Editing a nanobody against a Halarcobacter methyltransferase

Our target was a class I SAM-dependent methyltransferase from Halarcobacter sp., or possibly one domain of it. The site was a largely helical surface, bordered by loops and strands, and the binder was a nanobody of 123 residues.

Here is the target: METLNHKFYYNSYLKYGISAKGVHWQSKKSQYIRFEVLTSFLEKIENHTLLDLGCGFAEYLNYLEINKITCKKYIGIDCEEFMIETAKKRYPNNRFLKANILEDDLEKVDYVICSGGYNLMNKVEFINAIENSFKIVKKGLIFNFLTKNNLHKLTIEEILKYSRNFTNKIDLNTNYLQNDATIYLKK

And here is the starting nanobody: QVKLEESGGGSVQAGGSLRLSCAASGHIDSKATMGWFRQVPGKEREGVARITRRYGTTWYADSVRDRFTISQDNAKNTVYLQMNSLKLEDTAIYYCTLHPYPGYSRESSVAVWGQGTQVTVSS

Computed backbone of the complex, before any changes:
């Protein structure tokens, strides 16, 4: 799974770089719509530490900067070394770590956001990643996922049912893209 | 020059329901968020619920979750707050609010406040 994820993103990087073609133009437009929805769940972001799980080239940080949104502290993590090295070059004054939410112990933060970071995970990995992400938040976890043509094979209802083992404070948005959903799990 | 007009406030017995409406006049950016704050006399204003115009992301305060439902009709520039299972502690002045950015907000970043509508819950 890690090898498949590496090959997919590295080949796109080699072909296109960081540009819109490097992440595919349609994908970048959809990516920013996802960022808007994820960000709309956050509360008092200027007072909080935000962990960008599966940060890639740190495009979420670019979204925040374009929209003049400032958090107290931004931390980007990704399991792919070339993503982290590229993000560090792009944003040398921000913190980026090579890490894997399934395997590594991570510091507690106020929020974890995960845009697309679970998309190449199977069912077991997806469930474990949500659980591990929720364990490290002081405020909440906001994540999106594909609802069709995905490796996790879970329905929205199944994900909500599993999530209710962690918290009763769950919000959902499915009104922004076809085949995409965003869930907020609040502590 | 947006103006917000609340309606639907009033008195109700505990366990009852009320529906607040807030109509906005003027141009509202598609990225805006509309919502409700409330103020109990002698206390600070607190956020109750909000909804983003473009993608419909909702947020609720813990004290009202599962009892209140925010909705919108963007063709009419109107948001609604359906308040069910009302409790004595829901008694407050309810203010419609507009924030020019999606969802994320600092209370100090509310750009427009309505005049407020009284909700009184009695036993």
């Amino acid at each position: 799974m890690e090898t498949l994820n590496h090959k997919f993103y590295y080949n796109s990087y080699l072909k296109y770089g960081i540009s819109a073609k490097g992440v595919h133009w349609q994908s970048k437009k959809s990516q920013y719509i996802r960022f808007e929805v994820l960000t709309s769940f956050l509360e008092k972001i200027e007072n909080h530490t935000l962990l960008d799980l599966g940060c890639g080239f740190a495009e979420y940080l670019n979204y925040l900067e374009i929209n003049k949104i400032t958090c107290k502290k931004y931390i980007g993590i990704d399991c792919e070394e070339f993503m982290i090295e590229t993000a560090k070059k792009r944003y040398p004054n921000n913190r980026f770590l090579k890490a894997n939410i399934l395997e590594d112990d991570l510091e507690k933060v106020d929020y974890v956001i995960c845009s697309g970071g679970y998309n190449l995970m199977n069912k077991v990995e997806f469930i474990n990643a949500i659980e591990n992400s929720f364990k490290i938040v002081k405020k909440g976890l906001i994540f999106n996922f594909l609802t069709k043509n995905n490796l996790h094979k879970l329905t929205i209802e199944e994900i909500l049912k599993y999530s209710r083992n962690f918290t009763n404070k769950i919000d959902l948005n499915t009104n922004y893209l076809q085949n995409d959903a965003t869930i907020y799990l609040k502590k | 020059q947006v103006k917000l007009e609340e309606s639907g406030g009033g008195s109700v017995q505990a366990g009852g329901s009320l529906r607040l409406s807030c109509a906005a006049s003027g141009h509202i950016d598609s990225k805006a968020t509309m919502g409700w704050f409330r103020q109990v006399p002698g206390k600070e204003r607190e956020g109750v619920a909000r909804i983003t115009r473009r993608y419909g992301t909702t947020w609720y305060a813990d004290s009202v979750r599962d009892r209140f439902t925010i909705s919108q009709d963007n063709a009419k520039n109107t948001v609604y707050l359906q308040m069910n299972s009302l409790k004595l502690e829901d008694t407050a002045i309810y203010y419609c609010t507009l924030h020019p950015y999606p969802g994320y907000s600092r209370e100090s970043s509310v750009a427009v406040w309505g005049q407020g509508t009284q909700v009184t819950v009695s036993s």

Numbering runs sequentially along each chain, without an antibody scheme. Every structure was modelled, and every effect on binding was computed from those models rather than measured.

At the start, the nanobody's CDR2 lay against the target helix carrying E36 and S40, while CDR3 reached toward target I45, E46 and I69. Each design was made from the best one so far, which I'll call the template. Edits always refer to the binder.

The first design was R50V+P102V+Y104L. Binder R50 had hydrogen-bonded to the target backbone at S40 and L42, P102 had rested against target E36, and Y104 against target I45 and I69. By the model's reckoning, this was a far weaker binder than the template. No reliable pose emerged, so the loss could not be traced to any one edit.

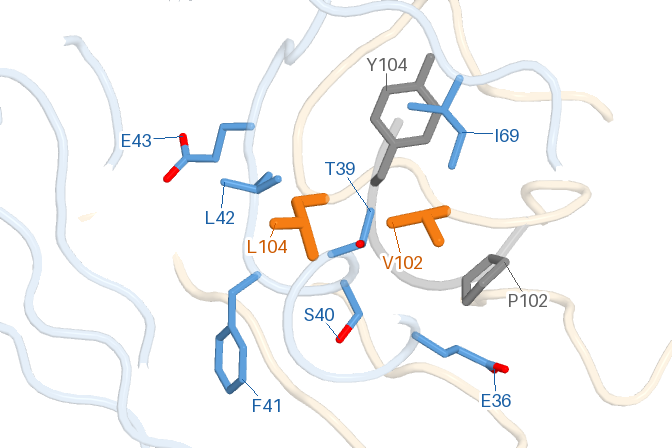
Here are Y104L and P102V laid onto the template's pose, with old side chains gray, new ones orange, and target residues, including E36 and I69, blue. These views use one predicted model apiece and draw its polar contacts as dashes; the text counts only contacts that most of the models share.

Next came R54N+Y55S+G103N. Binder R54 had formed a salt bridge with target E36, and G103 had grazed target S40. Binder Y55 had lain against target I33, E36, V37 and Y176, with a backbone hydrogen bond to N173. The prediction was that this design might well bind far less tightly. It could not be placed with confidence, perhaps because small polar residues replaced neither the charge nor the nonpolar surface.

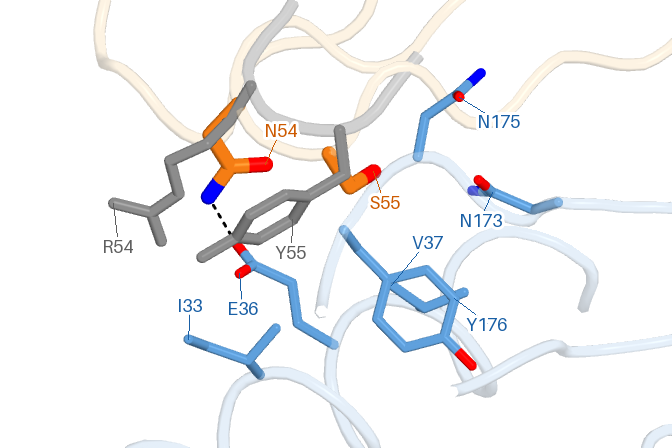
Y55S and R54N appear beside target I33, E36, V37 and Y176.

R54L+Y55E+R106L changed the same CDR2 pair, along with binder R106, which had a salt bridge to target E46. Predicted affinity was severely compromised, and the pose was uncertain. A glutamate near target E36 may have been repelled, though the missing arginines could also have mattered.

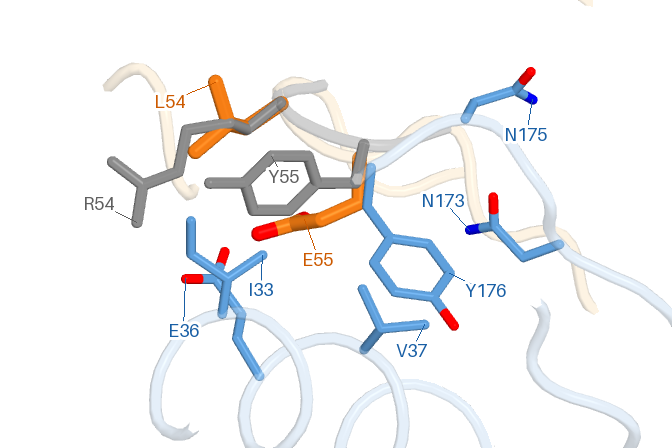
Y55E and R54L are overlaid on the template's pose near target I33, E36 and V37.

In T52S+W59Y, the old threonine had only brushed target S40, while the tryptophan had leaned on target E43 and hydrogen-bonded to it. The model suggested that these edits left affinity far lower than before. It found no convincing pose. Possibly tyrosine could not reproduce the indole's geometry, but neither edit was tested alone.

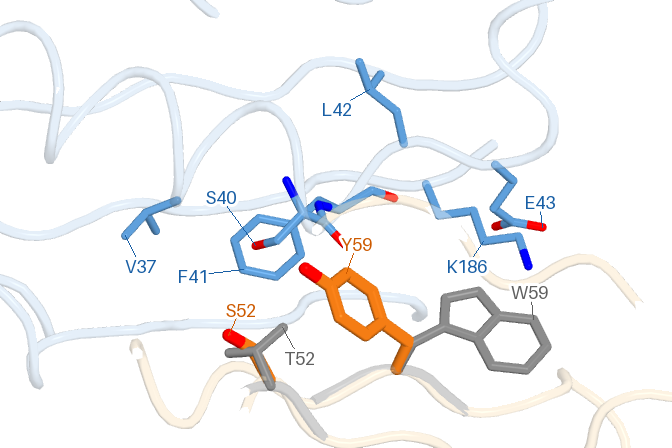
W59Y and T52S are set onto the template's pose by target S40 and E43.

Y55I changed only the tyrosine that had covered target I33, E36, V37 and Y176. Binding was expected to decrease sharply relative to the template. With no dependable pose to inspect, I can only infer that the starting interface relied on something in that tyrosine that isoleucine did not supply.

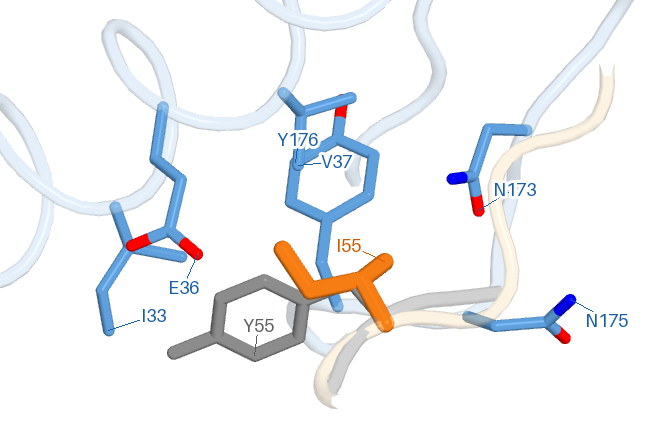
Y55I is superimposed on the template's pose among target I33, E36, V37 and Y176.

R53T+R106S replaced two arginines, the first with no lasting target contact, the second paired with target E46. The model judged this a stronger binder, and it became the template. Binder T53 made no lasting contact either, and S106 merely skimmed target K44 and E46. The contacts did not explain the gain, but that salt bridge was evidently dispensable.

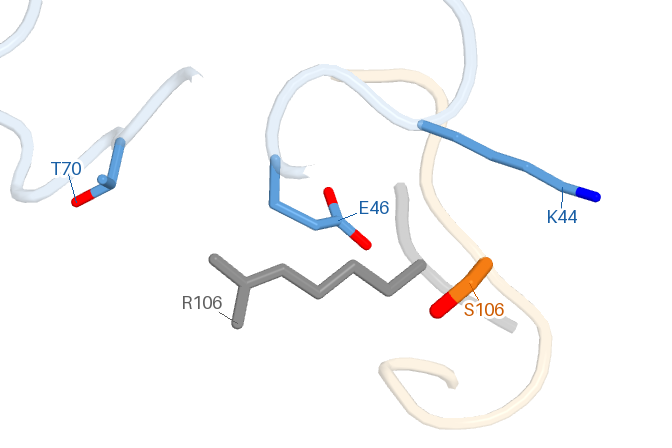
R106S is shown with target K44, E46 and T70.

A32Y+S106R changed a CDR1 alanine with no regular partner and the serine that skimmed target K44 and E46. As modelled, this design might well bind less tightly than the template. The salt bridge to target E46 returned and binder P102 gained contact with target I69, while Y32 found no partner. This fitted the idea that arginine offered no net benefit at 106, although the tyrosine could have carried its own cost.

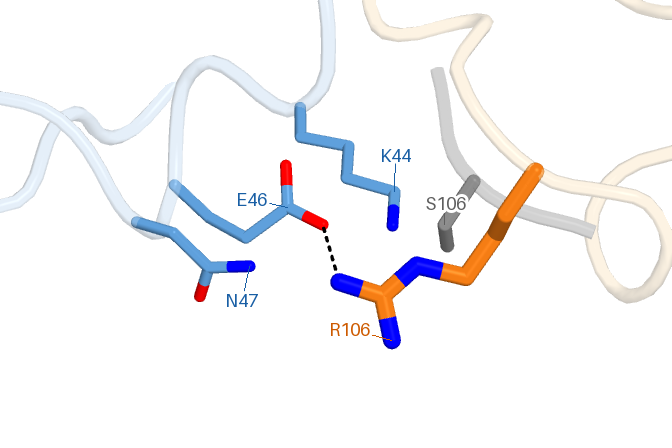
S106R is shown near target K44, E46 and N47.

Then came D29S+Y55V+Y101R. Binder D29 and Y101 had no steady hold on the target, whereas Y55 still covered the patch around target V37. Predicted affinity improved, and all three edits entered the template. Binder V55 kept target E36, V37 and the backbone bond to N173, giving up I33 and Y176. Binder R101 hydrogen-bonded to the backbone of target N67 and lay along K68 and I69. Binder T52 also settled against target S40, and P102 against target T39 and I69. Remember that isoleucine alone had fared badly at 55. The new CDR3 contacts may have made the ring less necessary, so we cannot conclude that valine itself helped.

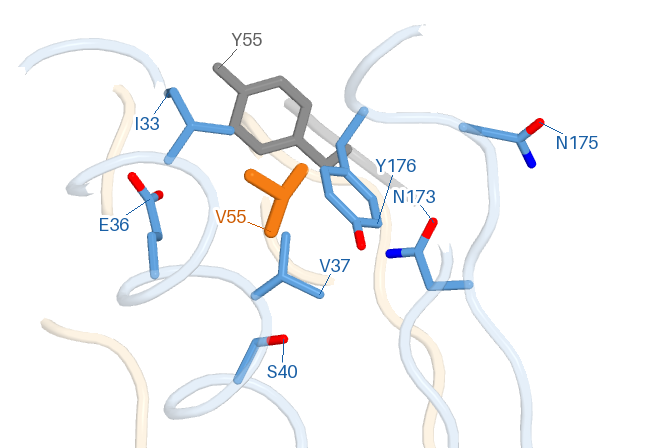
Y55V is seen with target I33, E36, V37, N173 and Y176.

R101L+P102T+S105F altered that new arginine, the proline against target T39, S40 and I69, and a serine bonded to the backbone of target K44. The model put affinity far lower than before. All three replacements made only glancing contact, and binder S106 lost a hydrogen bond it had by then formed with target E46. Leucine and phenylalanine side chains cannot donate hydrogen bonds, and removing proline may also have loosened the loop.

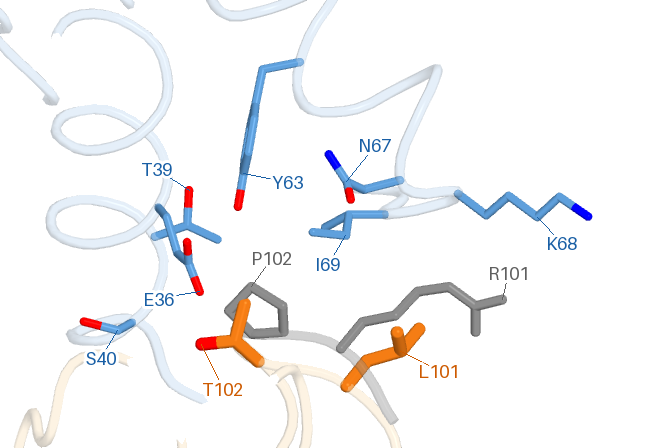
P102T and R101L appear with target T39, S40, N67, K68 and I69.

H99F changed a CDR3 histidine that had no persistent target contact. Binding was expected to increase, and the edit joined the template. The phenylalanine had no persistent contact either, but binder S109 gained a hydrogen bond to target E46, while R50 lost its bond to the backbone of target L42. The benefit was probably indirect, perhaps through the way CDR3 was supported.

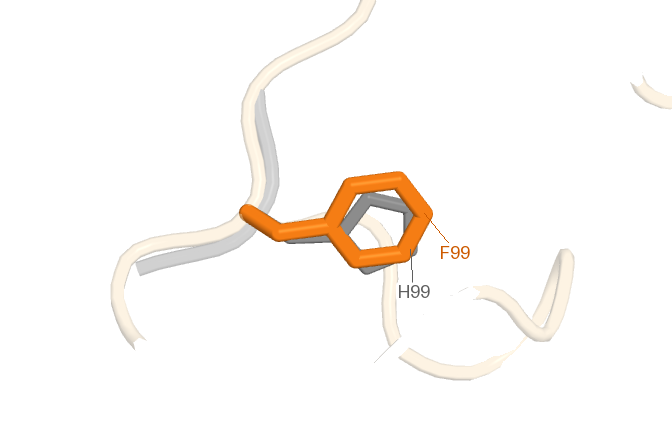
H99F is shown with no target residue close enough to draw.

In K31T+V55Y+Y104R, the lysine had hydrogen-bonded to target N67, and the valine had touched target E36 and V37. The tyrosine had nestled against target I45, E46 and I69 and bonded to the backbone of T70. By the model's reckoning, this was a much weaker binder. Binder Y55 recovered its original contacts, but T31 only brushed target E36, and R104 target K68. Restoring the ring at 55 apparently could not offset the other losses.

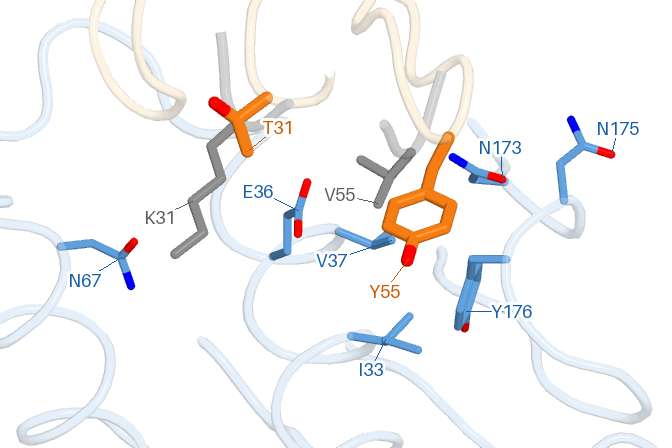
V55Y and K31T are drawn with target I33, E36, V37, N67 and Y176.

Y104R by itself replaced the ring lying on target I45, E46 and I69. Taken alone, it was predicted to make binding far less tight. The arginine scarcely reached target E46 and K68, and binder R101 slipped off target I69. This isolated the importance of Y104, whose broad aromatic face likely suited the isoleucines better than a charged group did.

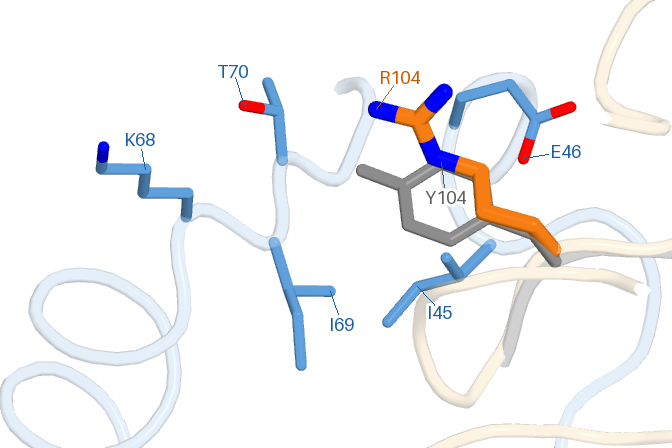
Y104R is shown among target I45, E46, K68, I69 and T70.

R54K+Y104F+S105G changed the arginine then touching target I33 and E36, and the tyrosine and serine bonded to the target backbone at T70 and K44 respectively. Computed affinity was heavily compromised, and no trustworthy pose remained. Both CDR3 edits removed hydroxyl groups, which may have mattered, but their effects could not be separated from the lysine's.

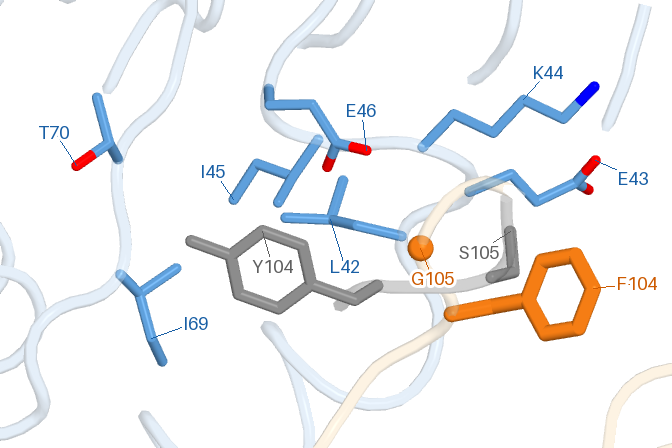
Y104F and S105G appear beside target K44, I45, I69 and T70.

P102S replaced the proline seated against target T39, S40 and I69. The model suggested that this left affinity much lower. Of those partners, serine kept only T39. Proline probably supplied both a compact nonpolar surface and a restrained backbone.

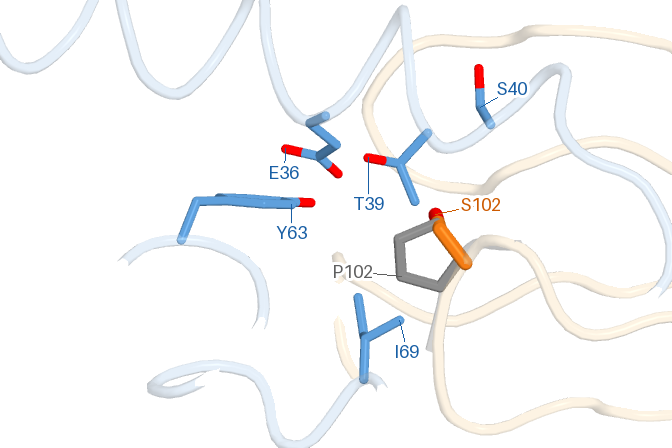
P102S is drawn with target T39, S40, Y63 and I69.

In V55G+T57K+S109N, the valine had touched target E36 and V37, and the serine had bonded to target E46. The threonine had sat against target S40 and F41, hydrogen-bonding to S40 and N173. Binding was expected to fall steeply, and the model could not settle on a pose. Lysine may have been too long for the threonine's niche, and glycine offered no side chain for packing.

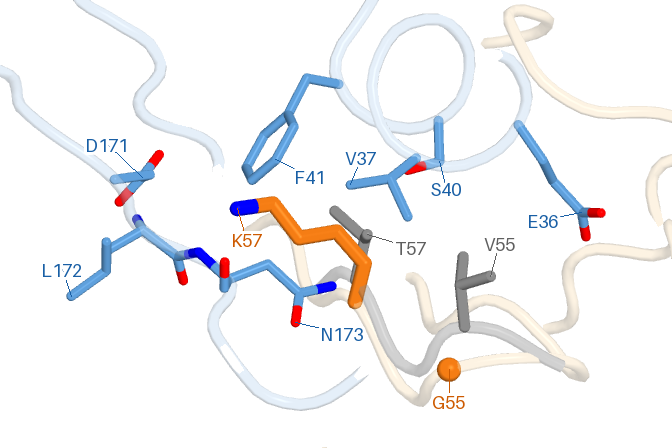
T57K and V55G are laid onto the template's pose near target V37, S40, F41 and N173.

K31T+Y104R changed the lysine on target N67 and the tyrosine on target I45, E46 and I69. The model judged it a far weaker binder than the template. Binder T31 only grazed target E36, while R104 this time formed a salt bridge with target E46. Even with a charge partner, arginine seemed a poor substitute for the ring.

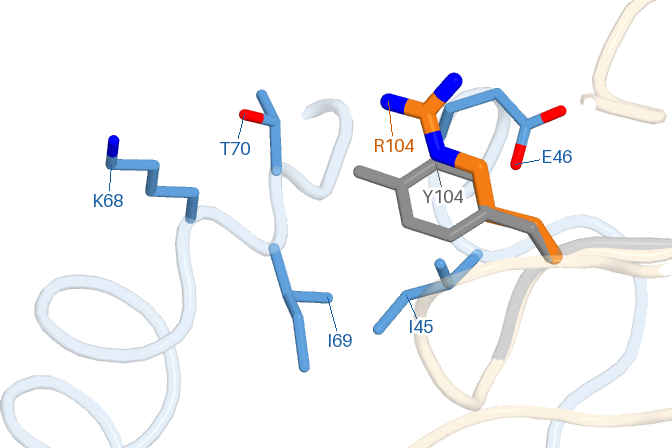
Y104R is seen with target I45, E46 and I69.

T52L enlarged the threonine resting on target S40. The prediction was that it might well bind less tightly than the template. Leucine touched both target E36 and S40, and binder D62 regained a salt bridge with target K186, so the contacts did not explain the decline. A bulkier, wholly nonpolar side chain may have suited this polar spot less well.

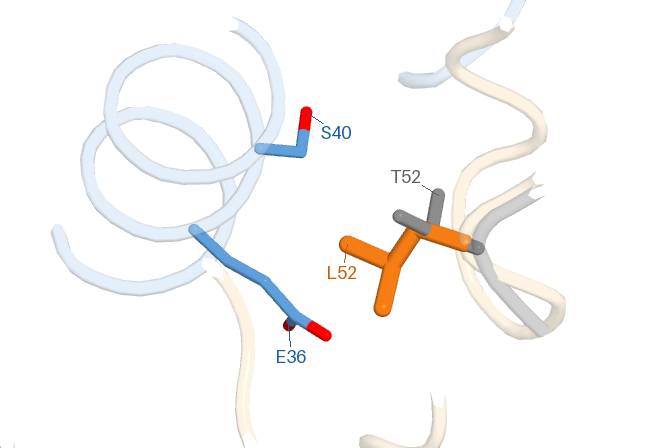
T52L is shown beside target E36 and S40.

The best design overall therefore carried D29S+R53T+Y55V+H99F+Y101R+R106S. It was predicted to bind far better than the start, and its interface was modelled with confidence.

Here is its sequence: QVKLEESGGGSVQAGGSLRLSCAASGHISSKATMGWFRQVPGKEREGVARITTRVGTTWYADSVRDRFTISQDNAKNTVYLQMNSLKLEDTAIYYCTLFPRPGYSSESSVAVWGQGTQVTVSS

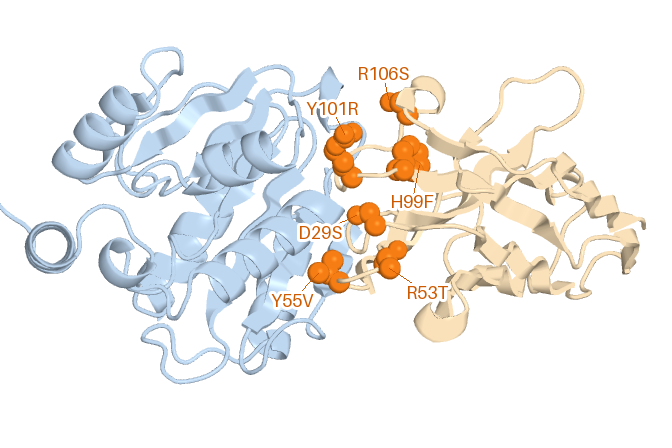
The whole complex shows the target in pale blue and the binder in pale orange, with side chains changed from the start as orange spheres.

So what did this target want from a binder? In CDR3, the predictions most clearly favored proline at 102, against target T39, S40 and I69, and tyrosine at 104, on target I45 and I69, with phenylalanine at 99 helping indirectly. They also favored designs in which binder R101 and S105 hydrogen-bonded to the target backbone and serines at 106 and 109 met target E46, though those positions were only changed in groups.

In CDR2, the favored designs kept arginine at 54 for target E36, threonines at 52 and 57 around target S40, and tryptophan at 59 for target E43. Position 55 covered target V37 with tyrosine or, alongside other edits, valine. The predictions argued against isoleucine there in the starting design, and against leucine at 52, serine at 102 and arginine at 104. Nor did they reward adding a salt bridge to target E46, since both designs that did so were expected to bind more weakly than their templates.